Q: What is the target here, and what does the binder start from?
Target: IRLVSGNQREFGAVELLVDSQWGSICADNWGPNEGAVACKQLGYCAAKGTQKGLQPARTQGKMHFSSMNCTGSESRLRDCVHTYGGYTCNGLVFEAVVQCK
Starting binder: MTYEEAEKLIKLAKKYIKEYLKTRDEKIADKIYKIKEKIAKYVKENFGEEMAKNMFKNEEDDLDVRFRFFLYNLRRLKELLKEKYQ

Predicted starting complex, target first:
Amino acid sequence: IRLVSGNQREFGAVELLVDSQWGSICADNWGPNEGAVACKQLGYCAAKGTQKGLQPARTQGKMHFSSMNCTGSESRLRDCVHTYGGYTCNGLVFEAVVQCK
Amino acid sequence: MTYEEAEKLIKLAKKYIKEYLKTRDEKIADKIYKIKEKIAKYVKENFGEEMAKNMFKNEEDDLDVRFRFFLYNLRRLKELLKEKYQ
Repeated sequence: IRLVSGNQREFGAVELLVDSQWGSICADNWGPNEGAVACKQLGYCAAKGTQKGLQPARTQGKMHFSSMNCTGSESRLRDCVHTYGGYTCNGLVFEAVVQCK
Repeated sequence: MTYEEAEKLIKLAKKYIKEYLKTRDEKIADKIYKIKEKIAKYVKENFGEEMAKNMFKNEEDDLDVRFRFFLYNLRRLKELLKEKYQ
């Protein structure tokens, strides 16, 4: 797991490594529970906030997951409910962005 | 609002966000919110209500966090507008 495209180490778009490829998460269900799990997985104490981040076609990378739905208690985002192969973000091109604490 | 006017507002908002993050001046925050409303209206009219909501809906209590998220999406909107109109 890593944060990218941010100006600070604890801020950015969330990417997960799947099959030796970094990919993003569709923000179709990206909220506080998902942010908390992401930040905990990164080694932070909590998330300060979450945001749907606009992804222009030029900057569209690989998306690994969509419909990420966490309880907030999971140790890893991959342990949350999700859909594989999130190439189509329900017609919207938004990636999961987080600010960790 | 034209593309050129929207691009000027985006540039101005980015400038004020950077200044707010240095000073934490509430008067600058007020200016950011006024510009945000105008940019959100532009996005709603040109790209649809859901896109504007997704980009600019903000429930975070910490203004630094809100404005960092706003800055993130402003940079991405500028890229989108360049690809569409350039």

A: The target is an SRCR (scavenger receptor cysteine-rich) domain from the sea star Patiria pectinifera. The binder is an 86-residue helical minibinder. Every structure and every outcome discussed here is computed; nothing has been measured in a lab.

Q: Where does the binder sit?

A: It lies mainly on two target strands, K48 to L54 and F94 to Q99, with F11 and S5 alongside and P56 and R58 at one edge. The site mixes hydrophobic side chains, exposed strand backbone and a few charges. The binder covers it with helix 3, helix 4 and the loop between them.

Q: The first candidate is N73Q/L80F/K82D, all on helix 4. How does it compare with the starting design, the first reference?

A: It is predicted to be deleterious, so the reference stays. The binder's N73 hydrogen-bonds to the target backbone at K52 and L54, and Q73 keeps both bonds while also touching G53. F80 still packs on L54 but leaves P56, and residue 82 has no steady contact either way. Elsewhere, N54 loses its backbone bond to Q51. The longer glutamine and bulkier phenylalanine may disturb the fit, though the trial cannot separate them.

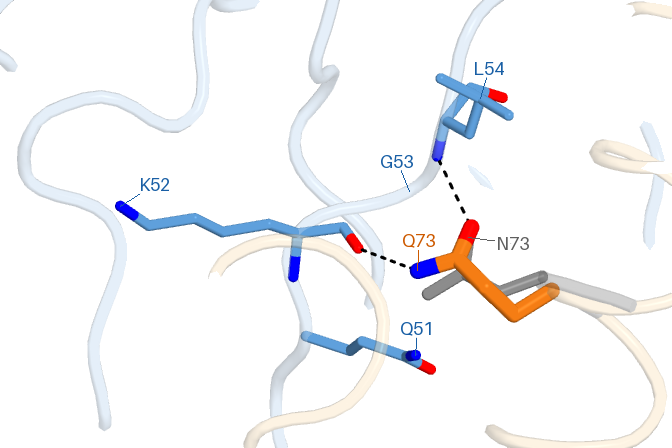
Close-up of N73Q, with the old binder side chain in gray, the new one in orange and target residues Q51, K52, G53 and L54 in blue. Here and below, any dashes link polar atoms that lie close in one sampled model; the description keeps to bonds found in a majority of the models.

Q: Next is M51K/F69N, one substitution on helix 3 and one on helix 4. What happens?

A: Predicted affinity is much lower, and the reference is unchanged. In the reference, M51 packs on the target's L54, while F69 lies against F11, G49, T50, Q51, V97, V98 and Q99. The model finds no reliable placement for the variant, so there are no new contacts to read. A likely reason is that polar side chains replace hydrophobic ones in both places.

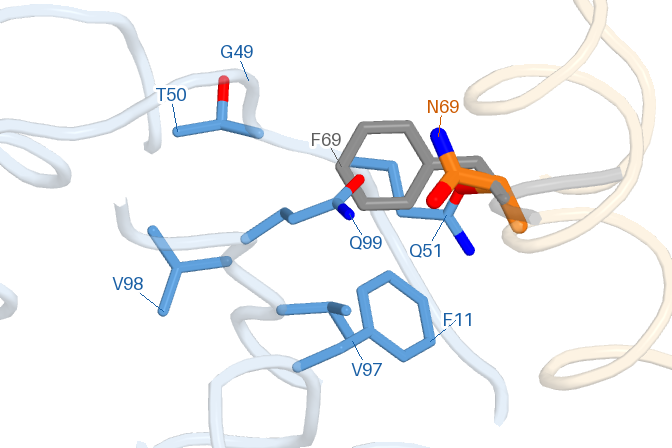
Close-up of F69N beside target residues F11, G49, T50, Q51, V97, V98 and Q99.

Q: What about K57E/E60V, in the loop before helix 4?

A: This pair is predicted to be beneficial and becomes the new reference. Residue 57 makes only slight contact with the target's Q51 before and after. E60 packs on G49 and hydrogen-bonds to the backbone of T50; V60 keeps the packing and loses the bond. The contacts do not explain the gain.

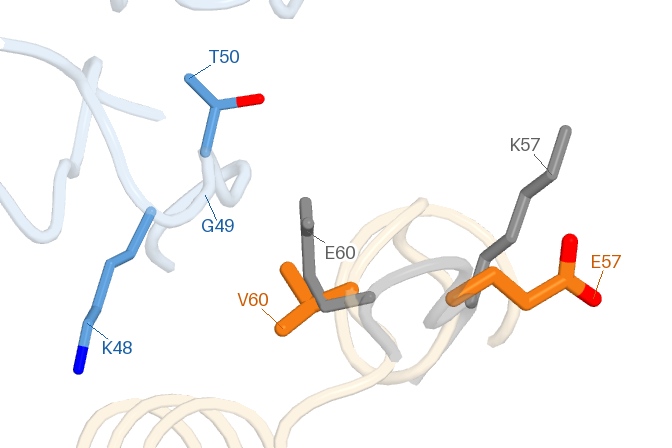
Close-up of E60V and K57E, with target residues K48, G49 and T50.

Q: On that new reference, the candidate is L71R/R76K, both on helix 4. Does it help?

A: It is predicted to be neutral and is not carried forward. R71 only grazes the target's N7. R76 hydrogen-bonds to S5 and to the backbone of L54, forms a salt bridge with E95, and packs on L54 and P56; K76 keeps only the packing. So many lost polar contacts would suggest a penalty, and the contacts do not show what offsets it.

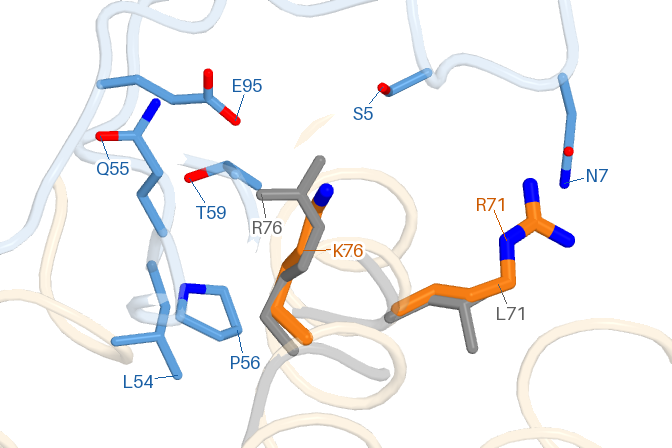
Close-up of R76K and L71R, with target residues S5, N7, L54, Q55, P56, T59 and E95.

Q: Then Y72F/E83A, also on helix 4?

A: No real change is predicted, and the reference stays. Y72 packs on the target's S5, F11, G53 and V97 and hydrogen-bonds to E95. F72 gives up that bond, keeps the packing and adds A13. A83 loses E83's packing on P56, while M51 gains contact with V93 and F94. The retained aromatic ring plausibly preserves most of what residue 72 contributes.

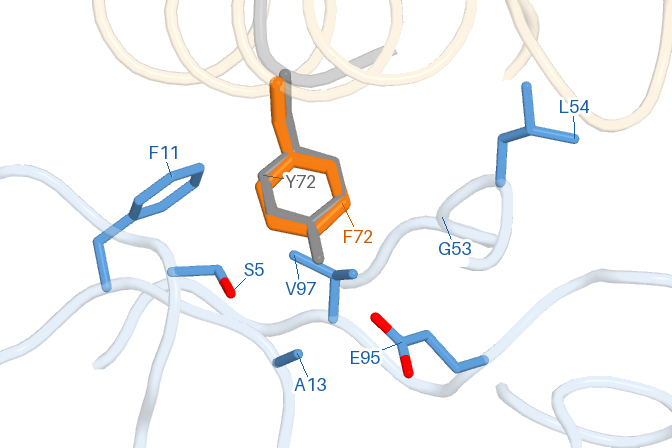
Close-up of Y72F among target residues S5, F11, A13, G53, L54, E95 and V97.

Q: The next candidate, R68Y/Y72W, puts a different aromatic at 72. How does it do?

A: It is predicted to be deleterious, leaving the reference in place. Y68 keeps R68's hydrogen bond to the target's Q8 and its packing on Q8 and F11. W72 loses G53 and the bond to E95, reaching G12 and A13 instead, and R76 loses its bond to S5. Tryptophan's larger ring may fit this spot less well, though R68Y could contribute.

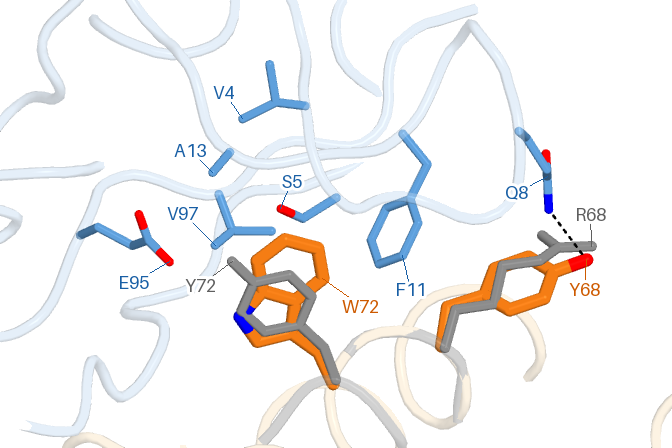
Close-up of Y72W and R68Y, with target residues V4, S5, Q8, F11, A13, E95 and V97.

Q: And N54F/M55Y, on helix 3?

A: Predicted affinity drops sharply, so the pair is not kept. Both reference residues use their backbone to hydrogen-bond to the target's Q51. N54 also bonds to K52 and packs on K52 and F94, while M55 packs on L54 and F94. The variant's pose is too uncertain to interpret. Two bulky rings in place of slimmer side chains may not fit this contact.

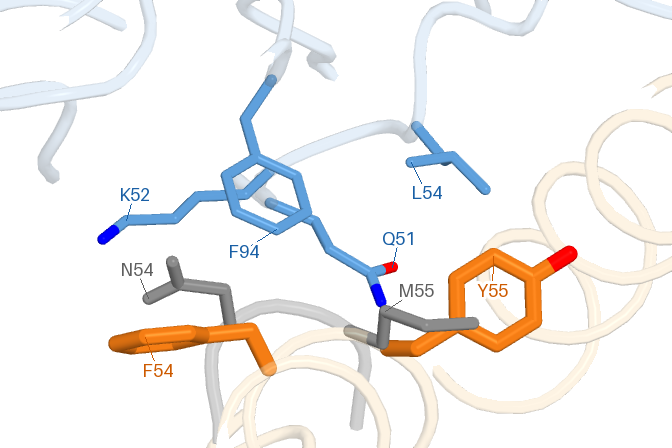
Close-up of N54F and M55Y, with target residues Q51, K52, L54 and F94.

Q: What does V65H/R76D do on helix 4?

A: It is predicted to be strongly deleterious, and the reference holds. V65 packs on the target's K48 and Q99, and R76 has the contacts with S5, L54, P56 and E95 already described. Again the model settles on no dependable pose. One probable problem is that D76 puts a negative charge where arginine had paired with the negative E95.

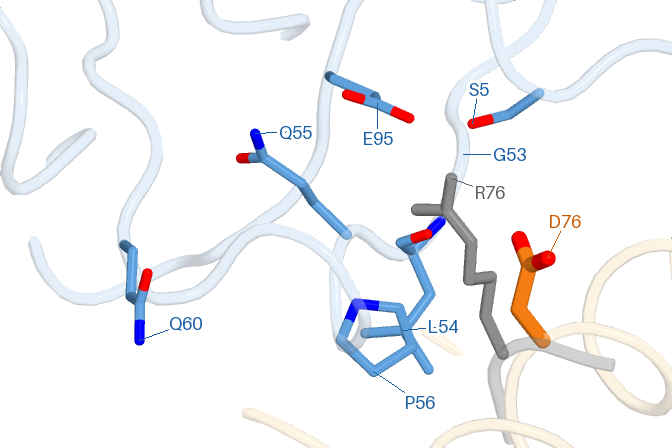
Close-up of R76D, with target residues S5, G53, L54, Q55, P56, Q60 and E95.

Q: R76K returns in N58D/E59N/R76K, now with two loop substitutions. Is the result similar?

A: No, this candidate is predicted to be deleterious and is dropped. N58 hydrogen-bonds to the target's Q51, and D58 has no steady contact. N59 only brushes T50. K76 again keeps the packing on L54 and P56 without the polar contacts, while E57 gains a salt bridge with K52. Fewer hydrogen bonds may be the cost, but the share of each substitution is unknown.

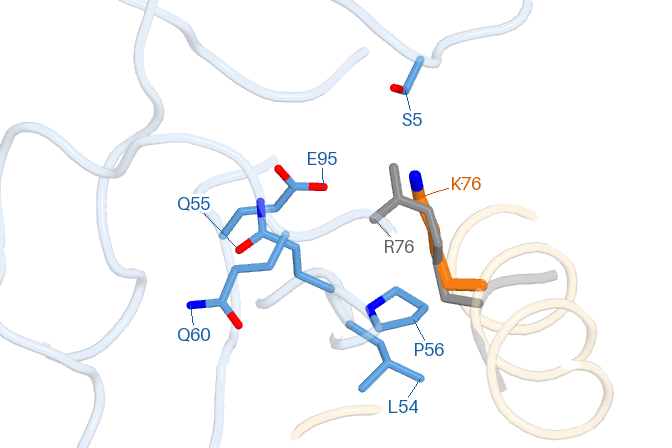
Close-up of R76K, with target residues S5, L54, Q55, P56, Q60 and E95.

Q: Next, M55E/L77P, across helices 3 and 4?

A: Predicted affinity is far lower, and the reference remains. M55 packs on the target's L54 and F94, while L77 hardly meets L54. No trustworthy pose emerges for the variant. Proline tends to break helices, and glutamate brings charge to a hydrophobic contact, so either could be responsible.

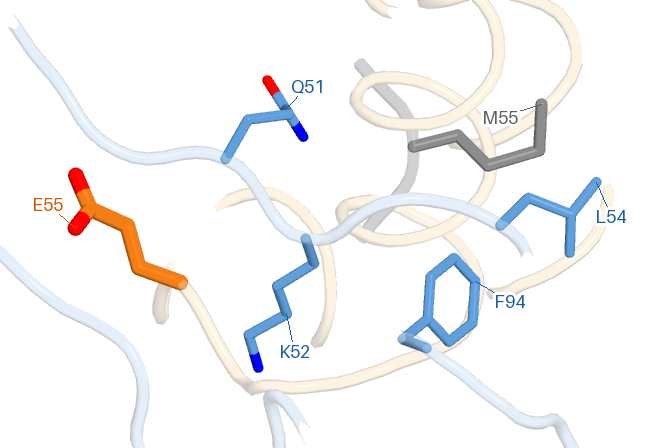
Close-up of M55E, the variant laid onto the earlier design's pose, with target residues Q51, K52, L54 and F94.

Q: Y72F comes back with R68P. What then?

A: The pair is predicted to be strongly deleterious and is not adopted. P68 keeps contact with the target's F11 but loses R68's bond to Q8 and packing on it. F72 keeps all of tyrosine's packing and loses the bond to E95. N54's backbone bond to Q51 and D62's salt bridge with K48 also disappear. Proline within helix 4 is the likelier culprit, since Y72F is neutral beside E83A.

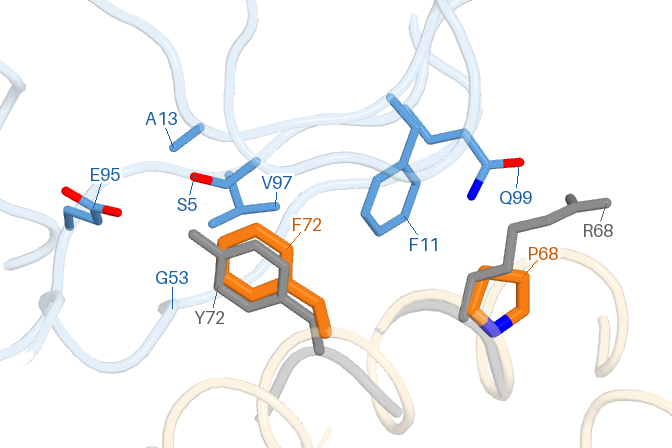
Close-up of Y72F and R68P, with target residues S5, F11, A13, G53, E95, V97 and Q99.

Q: And Y72F with E79I?

A: This combination is predicted to be beneficial and becomes the reference. F72 again keeps the packing on the target's S5, F11, G53 and V97 without the bond to E95. E79 packs on P56; I79 does too, and adds R58. A hydrophobic side chain may suit the proline better, although E79I is never tested alone.

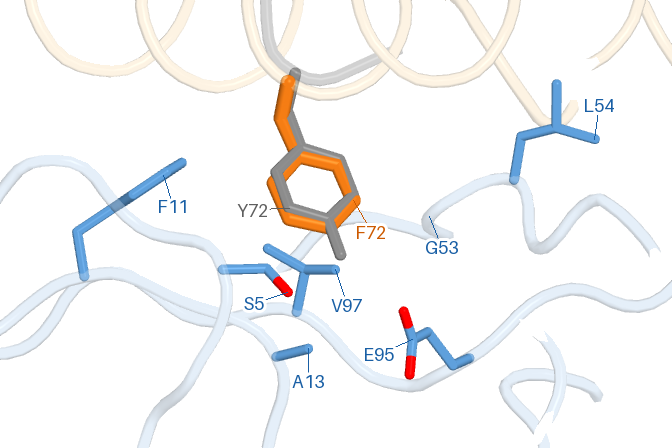
Close-up of Y72F, with target residues S5, F11, A13, G53, L54, E95 and V97.

Q: From this reference, how does L71R/N73Q/L80F fare?

A: It is predicted to be deleterious, so nothing carries over. R71 lightly touches the target's N7 and Q8. Q73 keeps its bonds to the backbone of K52 and L54, and F80 keeps its packing on L54 and P56. However, N54, M55 and N58 all lose their bonds to Q51. As in the first candidate, the larger side chains at 73 and 80 may upset the neighboring fit.

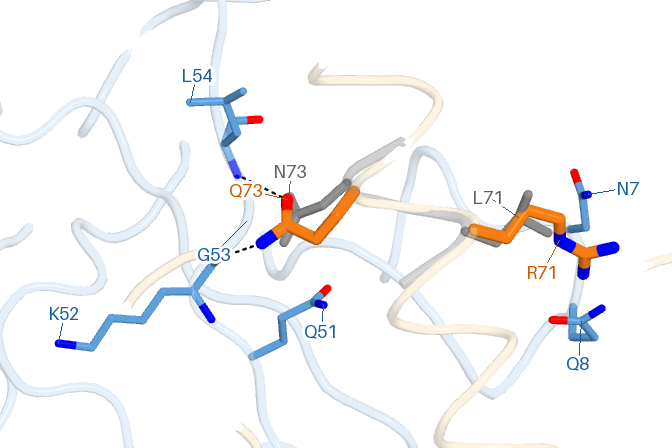
Close-up of N73Q and L71R, with target residues N7, Q8, Q51, K52, G53 and L54.

Q: What about E50D/L71R/K82D?

A: Predicted affinity is higher, and this becomes the reference. D50 on helix 3 has no steady target contact, and R71 grazes N7 as leucine did. D82 comes near the target's R58, R68 gains a bond to Q99, and V60 loses its packing on G49. Opposite charges at D82 and R58 may help a little, but the contacts leave much of the gain unexplained.

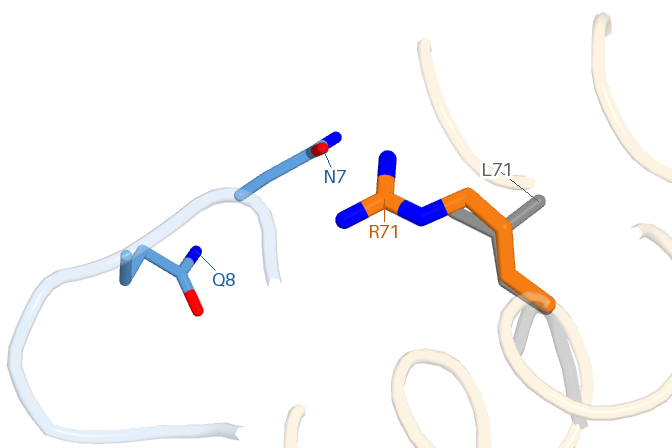
Close-up of L71R, with target residues N7 and Q8.

Q: Now E57L/N73Y/R75N, one loop and two helix 4 positions?

A: It is predicted to be strongly deleterious, and the reference is kept. L57 packs on the target's Q51, but Y73 exchanges both backbone hydrogen bonds for packing on L54, and N75 loses R75's bond to N7. M55 also loses its contacts with Q51, L54 and F94. Losing these polar bonds probably hurts, though the three substitutions are not separated.

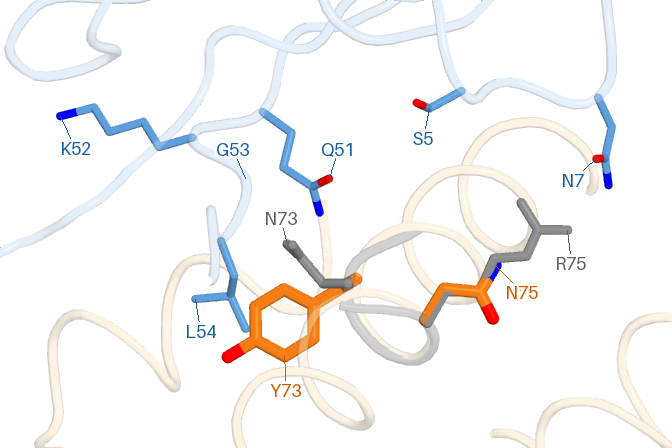
Close-up of N73Y and R75N, with target residues S5, N7, Q51, K52, G53 and L54.

Q: Does R71Q/F72I do any better?

A: Predicted affinity is much lower, so the reference stands. Q71 touches the target's N7 as slightly as R71 did. I72 keeps S5, F11 and V97 but loses A13 and G53. Nearby, R68 loses its bond to Q99 and M51 its contact with L92. The missing aromatic ring at 72 is a plausible cause.

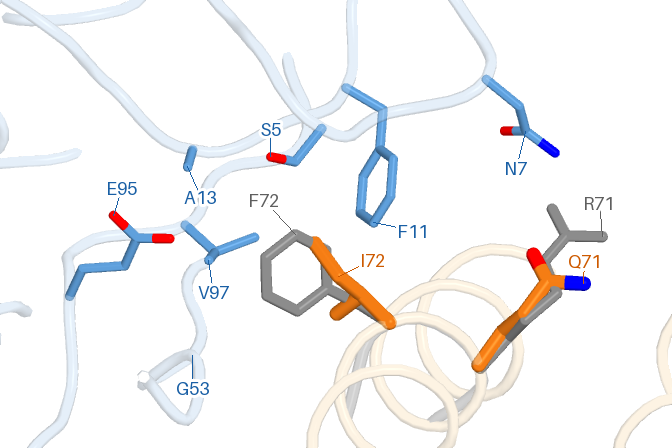
Close-up of F72I and R71Q, with target residues S5, N7, F11, A13, G53, E95 and V97.

Q: And D62G/D82N?

A: This pair is predicted to be strongly deleterious and is not adopted. D62 forms a salt bridge with the target's K48, which G62 cannot make, and N82 loses the slight contact with R58. The bonds from N54 and N58 to Q51 and from R68 to Q99 go too. Removing two negative charges near positive target residues probably contributes.

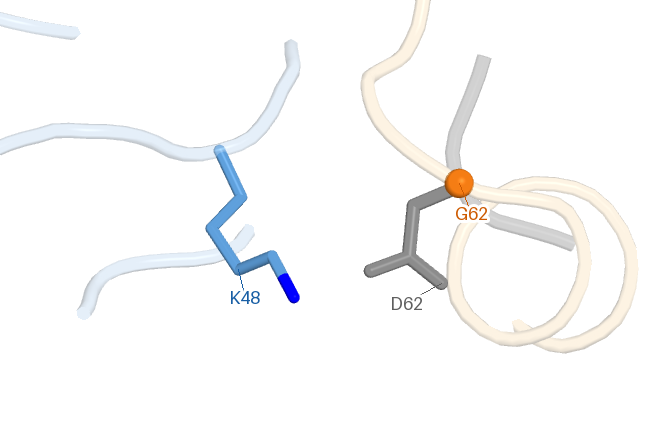
Close-up of D62G, with target residue K48.

Q: Which design stands at the end?

A: The overall best is the E50D/L71R/K82D candidate, which also carries K57E, E60V, Y72F and E79I. Its predicted affinity is far higher than the starting design's, and its modelled interface is confident.
Final binder: MTYEEAEKLIKLAKKYIKEYLKTRDEKIADKIYKIKEKIAKYVKENFGEDMAKNMFENEVDDLDVRFRFFRFNLRRLKILLDEKYQ

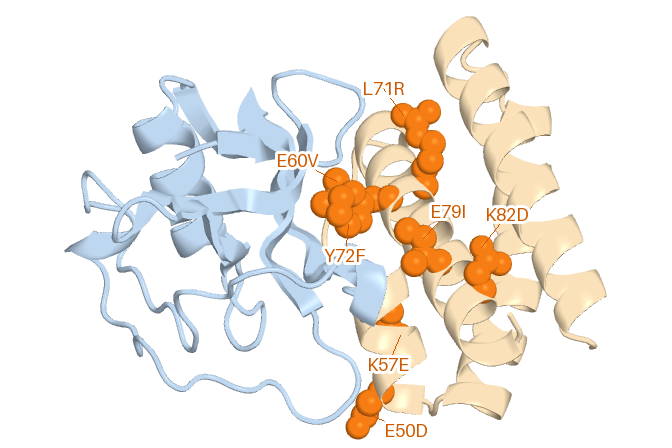
The whole final complex, with the target in pale blue, the binder in pale orange and the side chains that differ from the start as orange spheres.

Q: So what does this target want from a binder?

A: The predictions favor a hydrophobic core with polar contacts around it. F69 and F72 cover F11 and the strand around V97. At 72, phenylalanine is tolerated or better, while tryptophan and isoleucine appear only in losing pairs. M51 and M55 meet L54 and F94, where charged or bulkier replacements coincide with large losses, always alongside another substitution.

Around that core, N73 suits the exposed backbone of K52 and L54; glutamine keeps the bonds but appears only in weaker candidates, always with L80F. R76 pairs with E95: lysine gives mixed results, and aspartate comes with a large loss. D62 opposite K48 looks worth keeping, as does N58 opposite Q51, though neither is isolated. Near P56, isoleucine at 79 is favored, with the same doubt.

The predictions advise against proline in helix 4, polar replacements for the core side chains, and negative charge facing E95.